Engineer: The target is a helix-turn-helix domain from Serratia: MNNDPIGYWRTSKVCNFLEVDRRTIHRWRQGKGVKEPFPEPIQQAFREGNRWIAEDVIAWSQRNIKTQLKVA

The starting binder is a nanobody, numbered sequentially along its chain: QVQLQESGGGLVQAGGSLRLSCAASGGTLRLFTLAWFRQAPGKAREFAAGISIVSDSTDYEDSVKGRFTISRDNAKNTMYLQMNSLKPEDTAVYYCAASTNPYIRTVRPESDYDYWGKGTQVTVSS

The two are predicted to dock like this:
């Protein structure tokens, strides 16, 4: 059962939101391919896995991701 | 700069349906909280429907709940408002809006929205 509070995103949610895989998130955390490194997770990544503050991911994305889509 | 353009407005008889579109350029709608507002003749612009980026939830003004559905198609970078069972009271200019502030808690306040379309007229005849 997922008991995460609203606004705390695990890796799968982050990947889904950004339409990228975990490898891409890993690269972005290292600052690869982006001008600003992806935000660090808020918890130790042991048996619970990583969690991010959703608003920080969204804000980072607004600063670092341009649309690939055109209005048809 | 994000630009928003509404389409799909027009004249429809009461009981009819319309689907409004809001196409975006210069930004990705997936990254914003989104809403539709409407301004009836002689009235202030009012919230109609919204979708929160953080909670993935939708919210509707009471008078449209059950009749209007807000949605988005991320592949087309377009937001929609499906309007069914239209009434003359729904006559208004409809505006799409997007908020760049991911920290807002609700979707209703007009002042939280940074980007606005120019509006599309919907007229519902009796």
């Amino acid at each position: 059962m997922n008991n995460d509070p609203i606004g705390y995103w695990r890796t799968s949610k982050v990947c889904n939101f950004l339409e990228v895989d975990r490898r891409t998130i890993h690269r972005w955390r290292q600052g690869k391919g982006v001008k600003e490194p992806f935000p660090e997770p808020i918890q130790q990544a042991f048996r619970e896995g990583n969690r991010w503050i959703a608003e920080d991911v969204i804000a980072w994305s607004q600063r670092n991701i341009k649309t690939q889509l055109k209005v048809a | 700069q994000v630009q928003l353009q509404e389409s799909g407005g027009g004249l429809v008889q009461a009981g009819g349906s319309l689907r409004l579109s809001c196409a975006a350029s210069g930004g990705t709608l997936r990254l914003f909280t989104l809403a539709w507002f409407r301004q009836a003749p002689g009235k202030a612009r009012e919230f109609a429907a919204g979708i929160s980026i953080v909670s993935d939830s939708t919210d509707y003004e009471d008078s449209v709940k059950g009749r209007f559905t807000i949605s988005r198609d991320n592949a087309k970078n377009t937001m929609y408002l499906q309007m069914n069972s239209l009434k003359p009271e729904d006559t208004a200019v409809y505006y799409c809006a997007a908020s760049t502030n991911p920290y807002i808690r609700t979707v209703r306040p007009e002042s939280d929205y940074d980007y606005w379309g120019k509006g599309t007229q919907v007229t519902v005849s009796s």

How does it sit?

Analyst: Every structure and binding outcome here is a prediction, with nothing measured. All three CDR loops meet a largely helical surface. In CDR1, R30 lies against the target's F17 and hydrogen-bonds to its backbone, L31 touches F17, S61 and Q62, and F32 rests on Q62. In CDR2, I53 meets the target's F17 and I58, and V54 meets E55. In CDR3, P102 covers the target's E55, I58 and A59, Y103 lies on E55 and hydrogen-bonds to D56, and R105 forms a salt bridge with E55. The backbones of the binder's L31 and T100 both hydrogen-bond to Q62.

Engineer: What does S52D do? That CDR2 serine has no stable contact with the target.

Analyst: It is predicted to bind much better. The aspartate makes no stable contact either, so direct interactions don't explain the gain, though it might help organize the loop. This variant becomes the template, the design on which further substitutions are made.

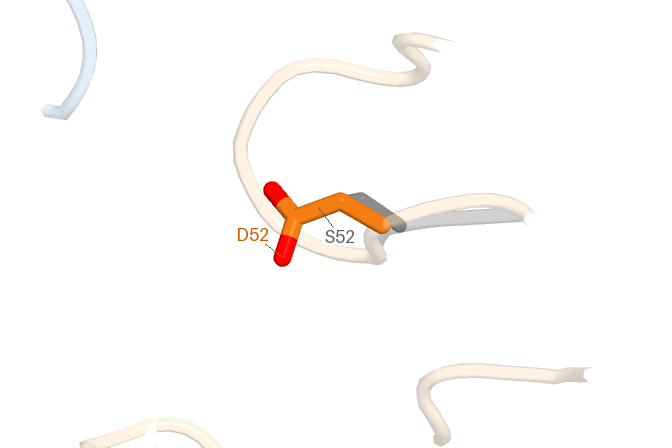
S52D, with no target residue near enough to draw; close-ups show the old side chain in gray, the new one in orange and target residues in blue. Throughout, dashed lines are the polar contacts of just the one model drawn; some don't hold up in repeat predictions, and the text doesn't count them.

Engineer: Next door is I53P, replacing the isoleucine that lies against the target's F17 and I58.

Analyst: That is expected to reduce affinity sharply, and no reliable binding arrangement emerges. Proline restricts the backbone and removes its amide hydrogen, which may distort CDR2 where it meets this hydrophobic patch.

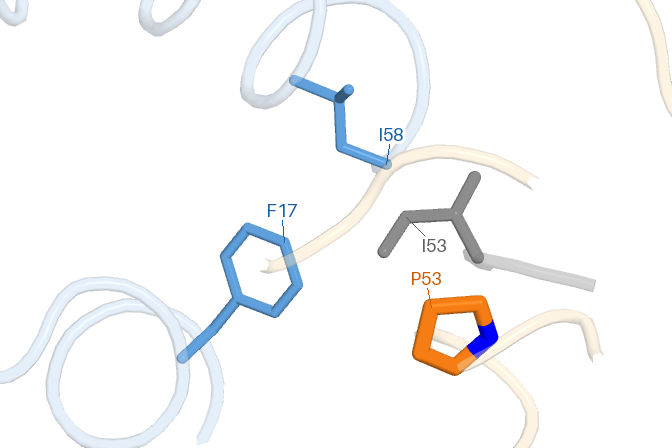
I53P overlaid on the template's pose, with target residues F17 and I58.

Engineer: And G26L in CDR1? The glycine only grazes the target's T67.

Analyst: The variant badly underperforms in silico and cannot be placed with confidence. Glycine allows backbone angles that leucine disfavors, so the loop may need that freedom, or there may be no room for a side chain.

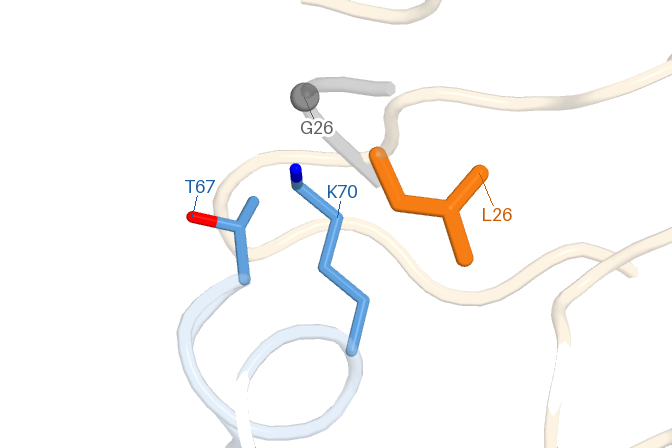
G26L overlaid on the template's pose, with target residues T67 and K70.

Engineer: How about L31K? This CDR1 leucine nestles against the target's F17, S61 and Q62, with a backbone hydrogen bond to Q62.

Analyst: Lysine is predicted to weaken binding greatly, leaving the pose uncertain. It could in principle offer the same backbone bond, so the likelier problem is putting a charge where a nonpolar side chain covers an aromatic ring.

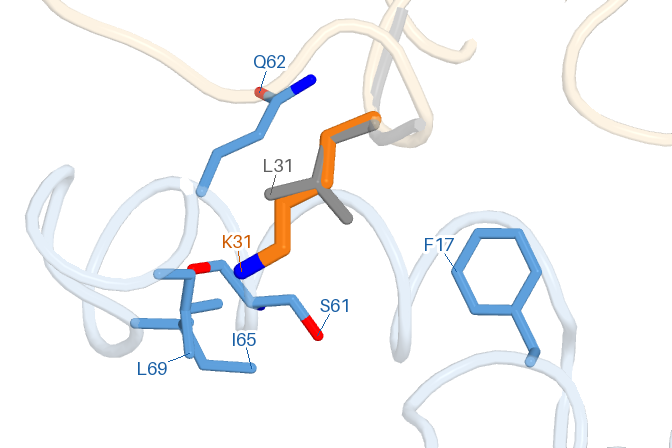
L31K overlaid on the template's pose, with target residues F17, S61, Q62, I65 and L69.

Engineer: In CDR3, the template's Y103 lies on the target's E55 and A59 and hydrogen-bonds to D56. What happens with Y103N?

Analyst: It is predicted to bind far worse, with no dependable pose. Asparagine can donate hydrogen bonds, but it is probably too small to replace the ring's broad contact with the helix.

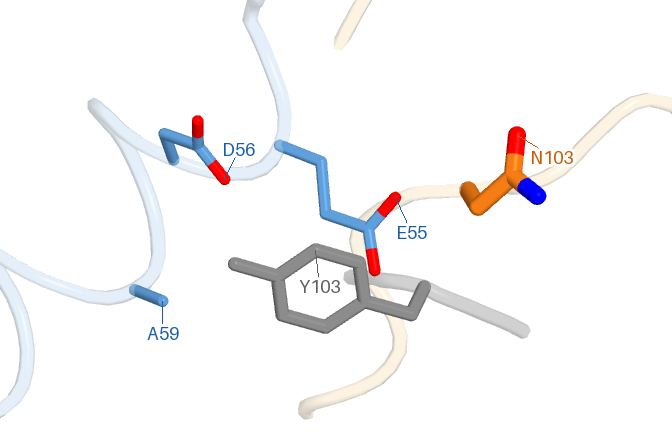
Y103N with target residues E55, D56 and A59.

Engineer: And Y103F, which keeps that ring and removes only the hydroxyl?

Analyst: This too is expected to reduce affinity substantially. Phenylalanine still touches the target's E55, but both the D56 bond and the A59 contact disappear. Shorter reach or loss of the polar group could be responsible, and this variant cannot separate the two.

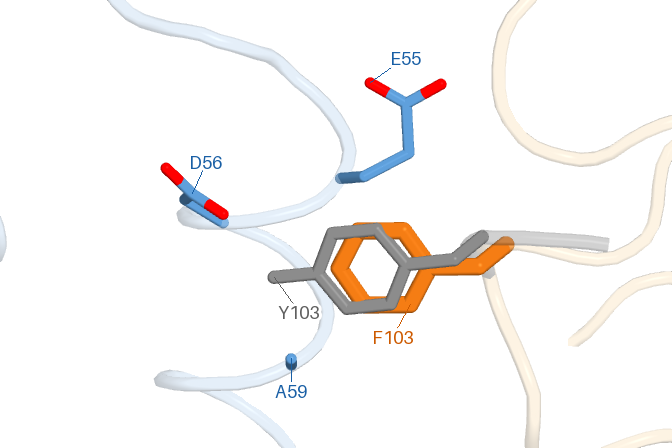
Y103F with target residues E55, D56 and A59.

Engineer: Back in CDR1, F32 rests on the target's Q62. What about F32I?

Analyst: Isoleucine is predicted to diminish binding markedly, and the complex has no well-defined arrangement. It is hydrophobic too, which suggests that the particular shape of phenylalanine matters, whether against Q62 or in supporting the loop.

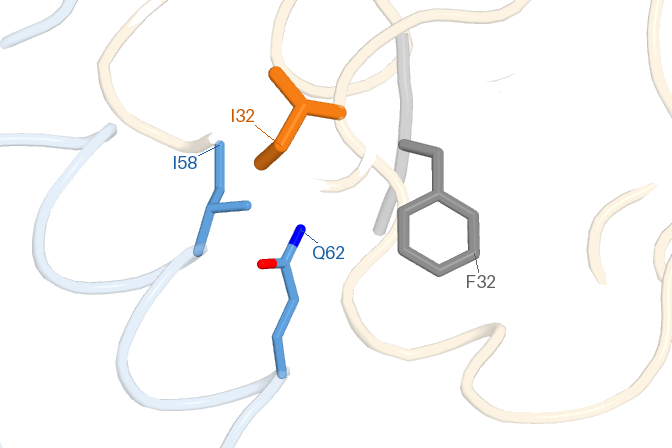
F32I overlaid on the template's pose, with target residues I58 and Q62.

Engineer: R105S changes the CDR3 arginine that forms a salt bridge with the target's E55. How does it fare?

Analyst: In silico it underperforms by a wide margin and yields no trustworthy pose. Serine is short and neutral, so it plausibly leaves this acidic part of the target without a complementary charge.

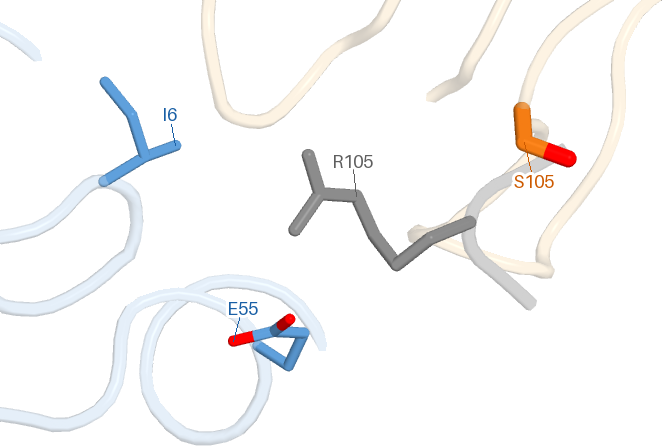
R105S overlaid on the template's pose, with target residues I6 and E55.

Engineer: What about R30N? In the template, this CDR1 arginine forms a salt bridge with the target's E19.

Analyst: The substitution is predicted to weaken binding severely, and the binder's placement becomes unclear. Asparagine gives up both length and charge, so the loss need not come from that one salt bridge.

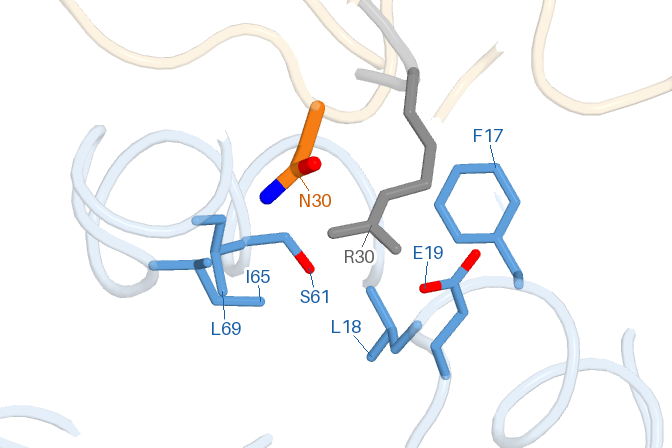
R30N overlaid on the template's pose, with target residues F17, L18, E19, S61, I65 and L69.

Engineer: P102Y puts an aromatic side chain in CDR3, where proline covers the target's E55, I58 and A59.

Analyst: That variant is predicted to bind much worse, with no convincing fit. Compact proline probably suits the close approach to the helix while stiffening the loop, and tyrosine could upset both roles.

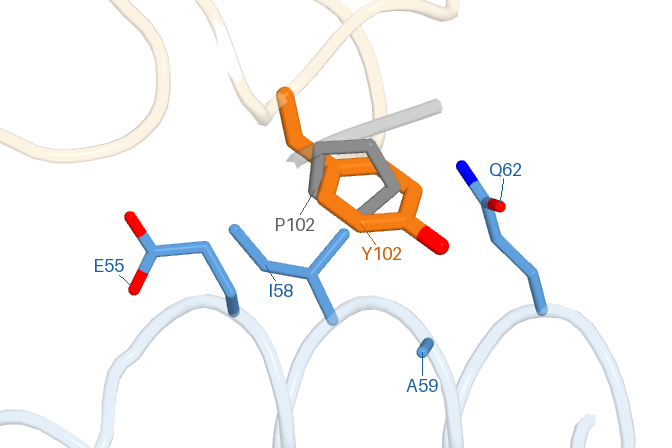
P102Y with target residues E55, I58, A59 and Q62.

Engineer: What does a negative charge do in L31D, at the leucine touching the target's F17, S61 and Q62?

Analyst: It is expected to reduce affinity steeply, again without a reliable pose. With both charges faring poorly, the simplest inference is that this site favors a nonpolar side chain.

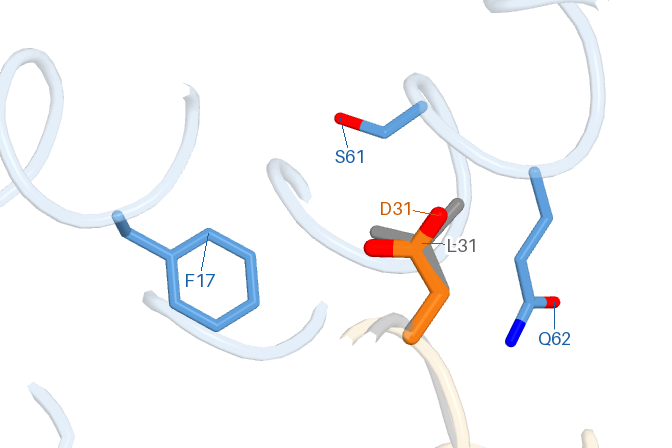
L31D overlaid on the template's pose, with target residues F17, S61 and Q62.

Engineer: V54I adds one carbon in CDR2. The template's valine touches the target's A54 and E55.

Analyst: Isoleucine underperforms in silico. It keeps both contacts and also reaches the target's I58, so the contacts alone don't explain the decline. The extra bulk may crowd an already snug fit.

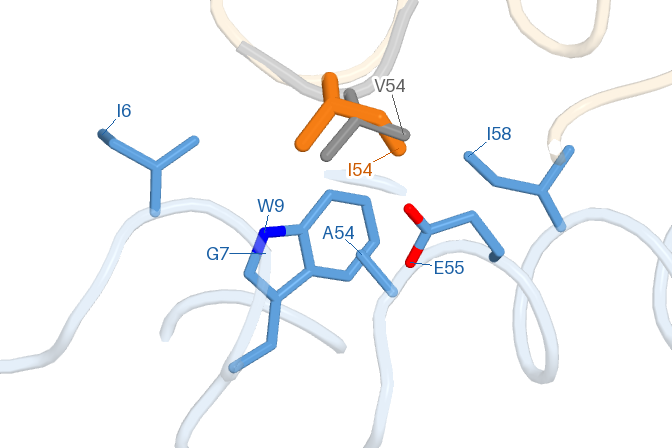
V54I with target residues I6, G7, W9, A54, E55 and I58.

Engineer: I53V removes one carbon from the neighboring isoleucine, which lies on the target's F17 and I58. What follows?

Analyst: Valine is predicted to strengthen binding. It keeps I58 but no longer touches F17. Meanwhile the binder's R30 loses its salt bridge to E19 and sits near the target's K13, a like charge. None of that obviously explains a gain, although a smaller branched residue might let the loops settle more comfortably. The template now carries S52D/I53V.

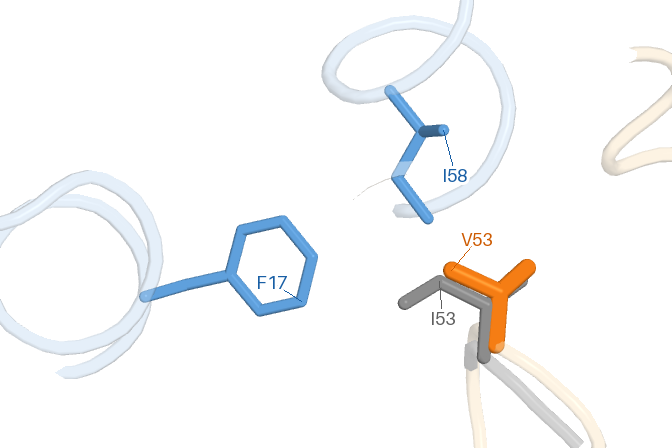
I53V with target residues F17 and I58.

Engineer: And S55F? The binder's serine, in CDR2, just brushes the target's I6.

Analyst: It is predicted to diminish binding considerably. The phenylalanine does settle against I6, in a target loop, but accommodating so large a ring may strain the rest of the interface.

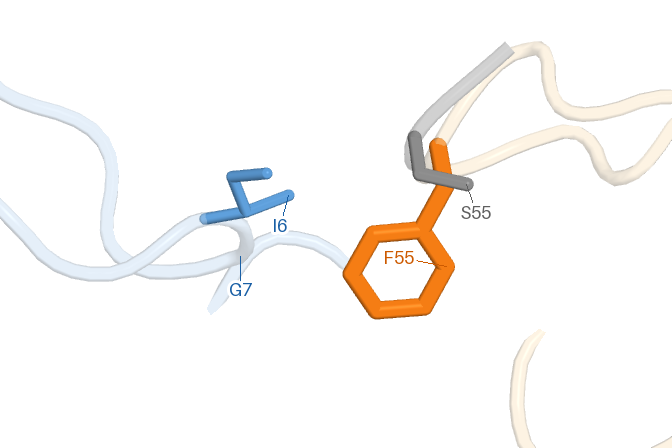
S55F with target residues I6 and G7.

Engineer: What about Y103W, a larger ring for the tyrosine that touches the target's E55 and A59 and bonds to D56?

Analyst: Predicted binding is essentially unchanged, so the template keeps tyrosine. Tryptophan retains E55 and A59 without the D56 bond. Elsewhere, the binder's V53 gains contact with F17 and P102 loses A59. The hydrogen bond thus looks dispensable with this larger ring. Tyrosine and tryptophan both reach A59, whereas phenylalanine does not, suggesting that coverage of the helix matters.

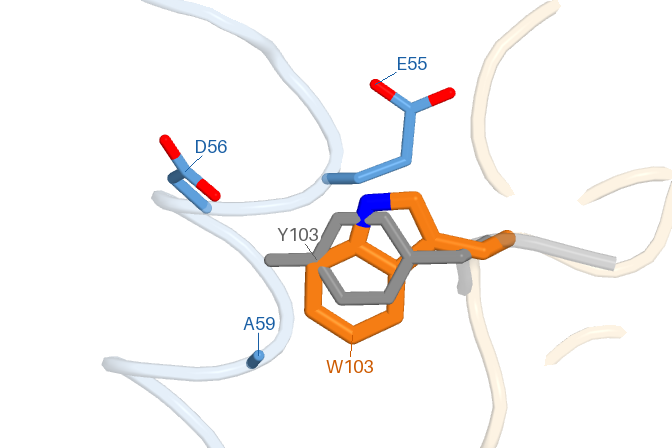
Y103W with target residues E55, D56 and A59.

Engineer: How does F32W fare, enlarging the CDR1 ring that rests on the target's Q62?

Analyst: Tryptophan is predicted to bind far worse, and no clear pose emerges. Together with the isoleucine result, this suggests a space fitted to phenylalanine, where being hydrophobic or aromatic is not enough.

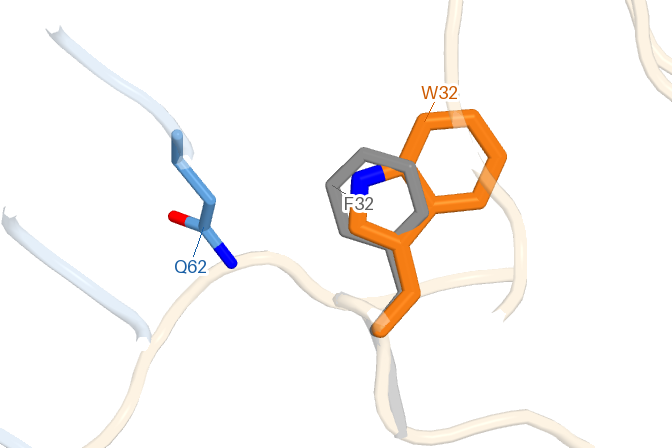
F32W overlaid on the template's pose, with target residue Q62.

Engineer: Which design comes out best overall?

Analyst: S52D/I53V, which is predicted to bind much better than the starting design, though its modelled interface is only moderately confident. Its sequence is: QVQLQESGGGLVQAGGSLRLSCAASGGTLRLFTLAWFRQAPGKAREFAAGIDVVSDSTDYEDSVKGRFTISRDNAKNTMYLQMNSLKPEDTAVYYCAASTNPYIRTVRPESDYDYWGKGTQVTVSS

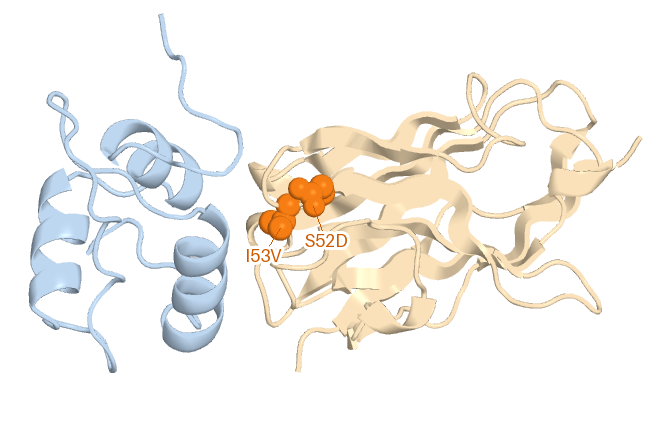
The final complex, with the target in pale blue, the binder in pale orange and side chains that differ from the start as orange spheres.

Engineer: So what does this target want from a binder?

Analyst: The predictions favor a close fit over the target's F17 and its helical stretch from A54 to Q62. On the binder, that means nonpolar L31, phenylalanine at 32, compact P102 and a long aromatic side chain at 103, tyrosine or tryptophan, while the backbones of L31 and T100 bond to the target's Q62. In CDR2, they favor aspartate at 52, despite its lack of stable target contact, and valine over isoleucine at both 53 and 54.

They also favor keeping the binder's G26, R30 and R105, although neither arginine retains a salt bridge in the final model. The things to avoid are charge at binder position 31, proline at 53, a shorter side chain at 103, and added bulk at 26, 32, 54, 55 or 102. On this surface, an extra contact does not by itself improve predicted binding.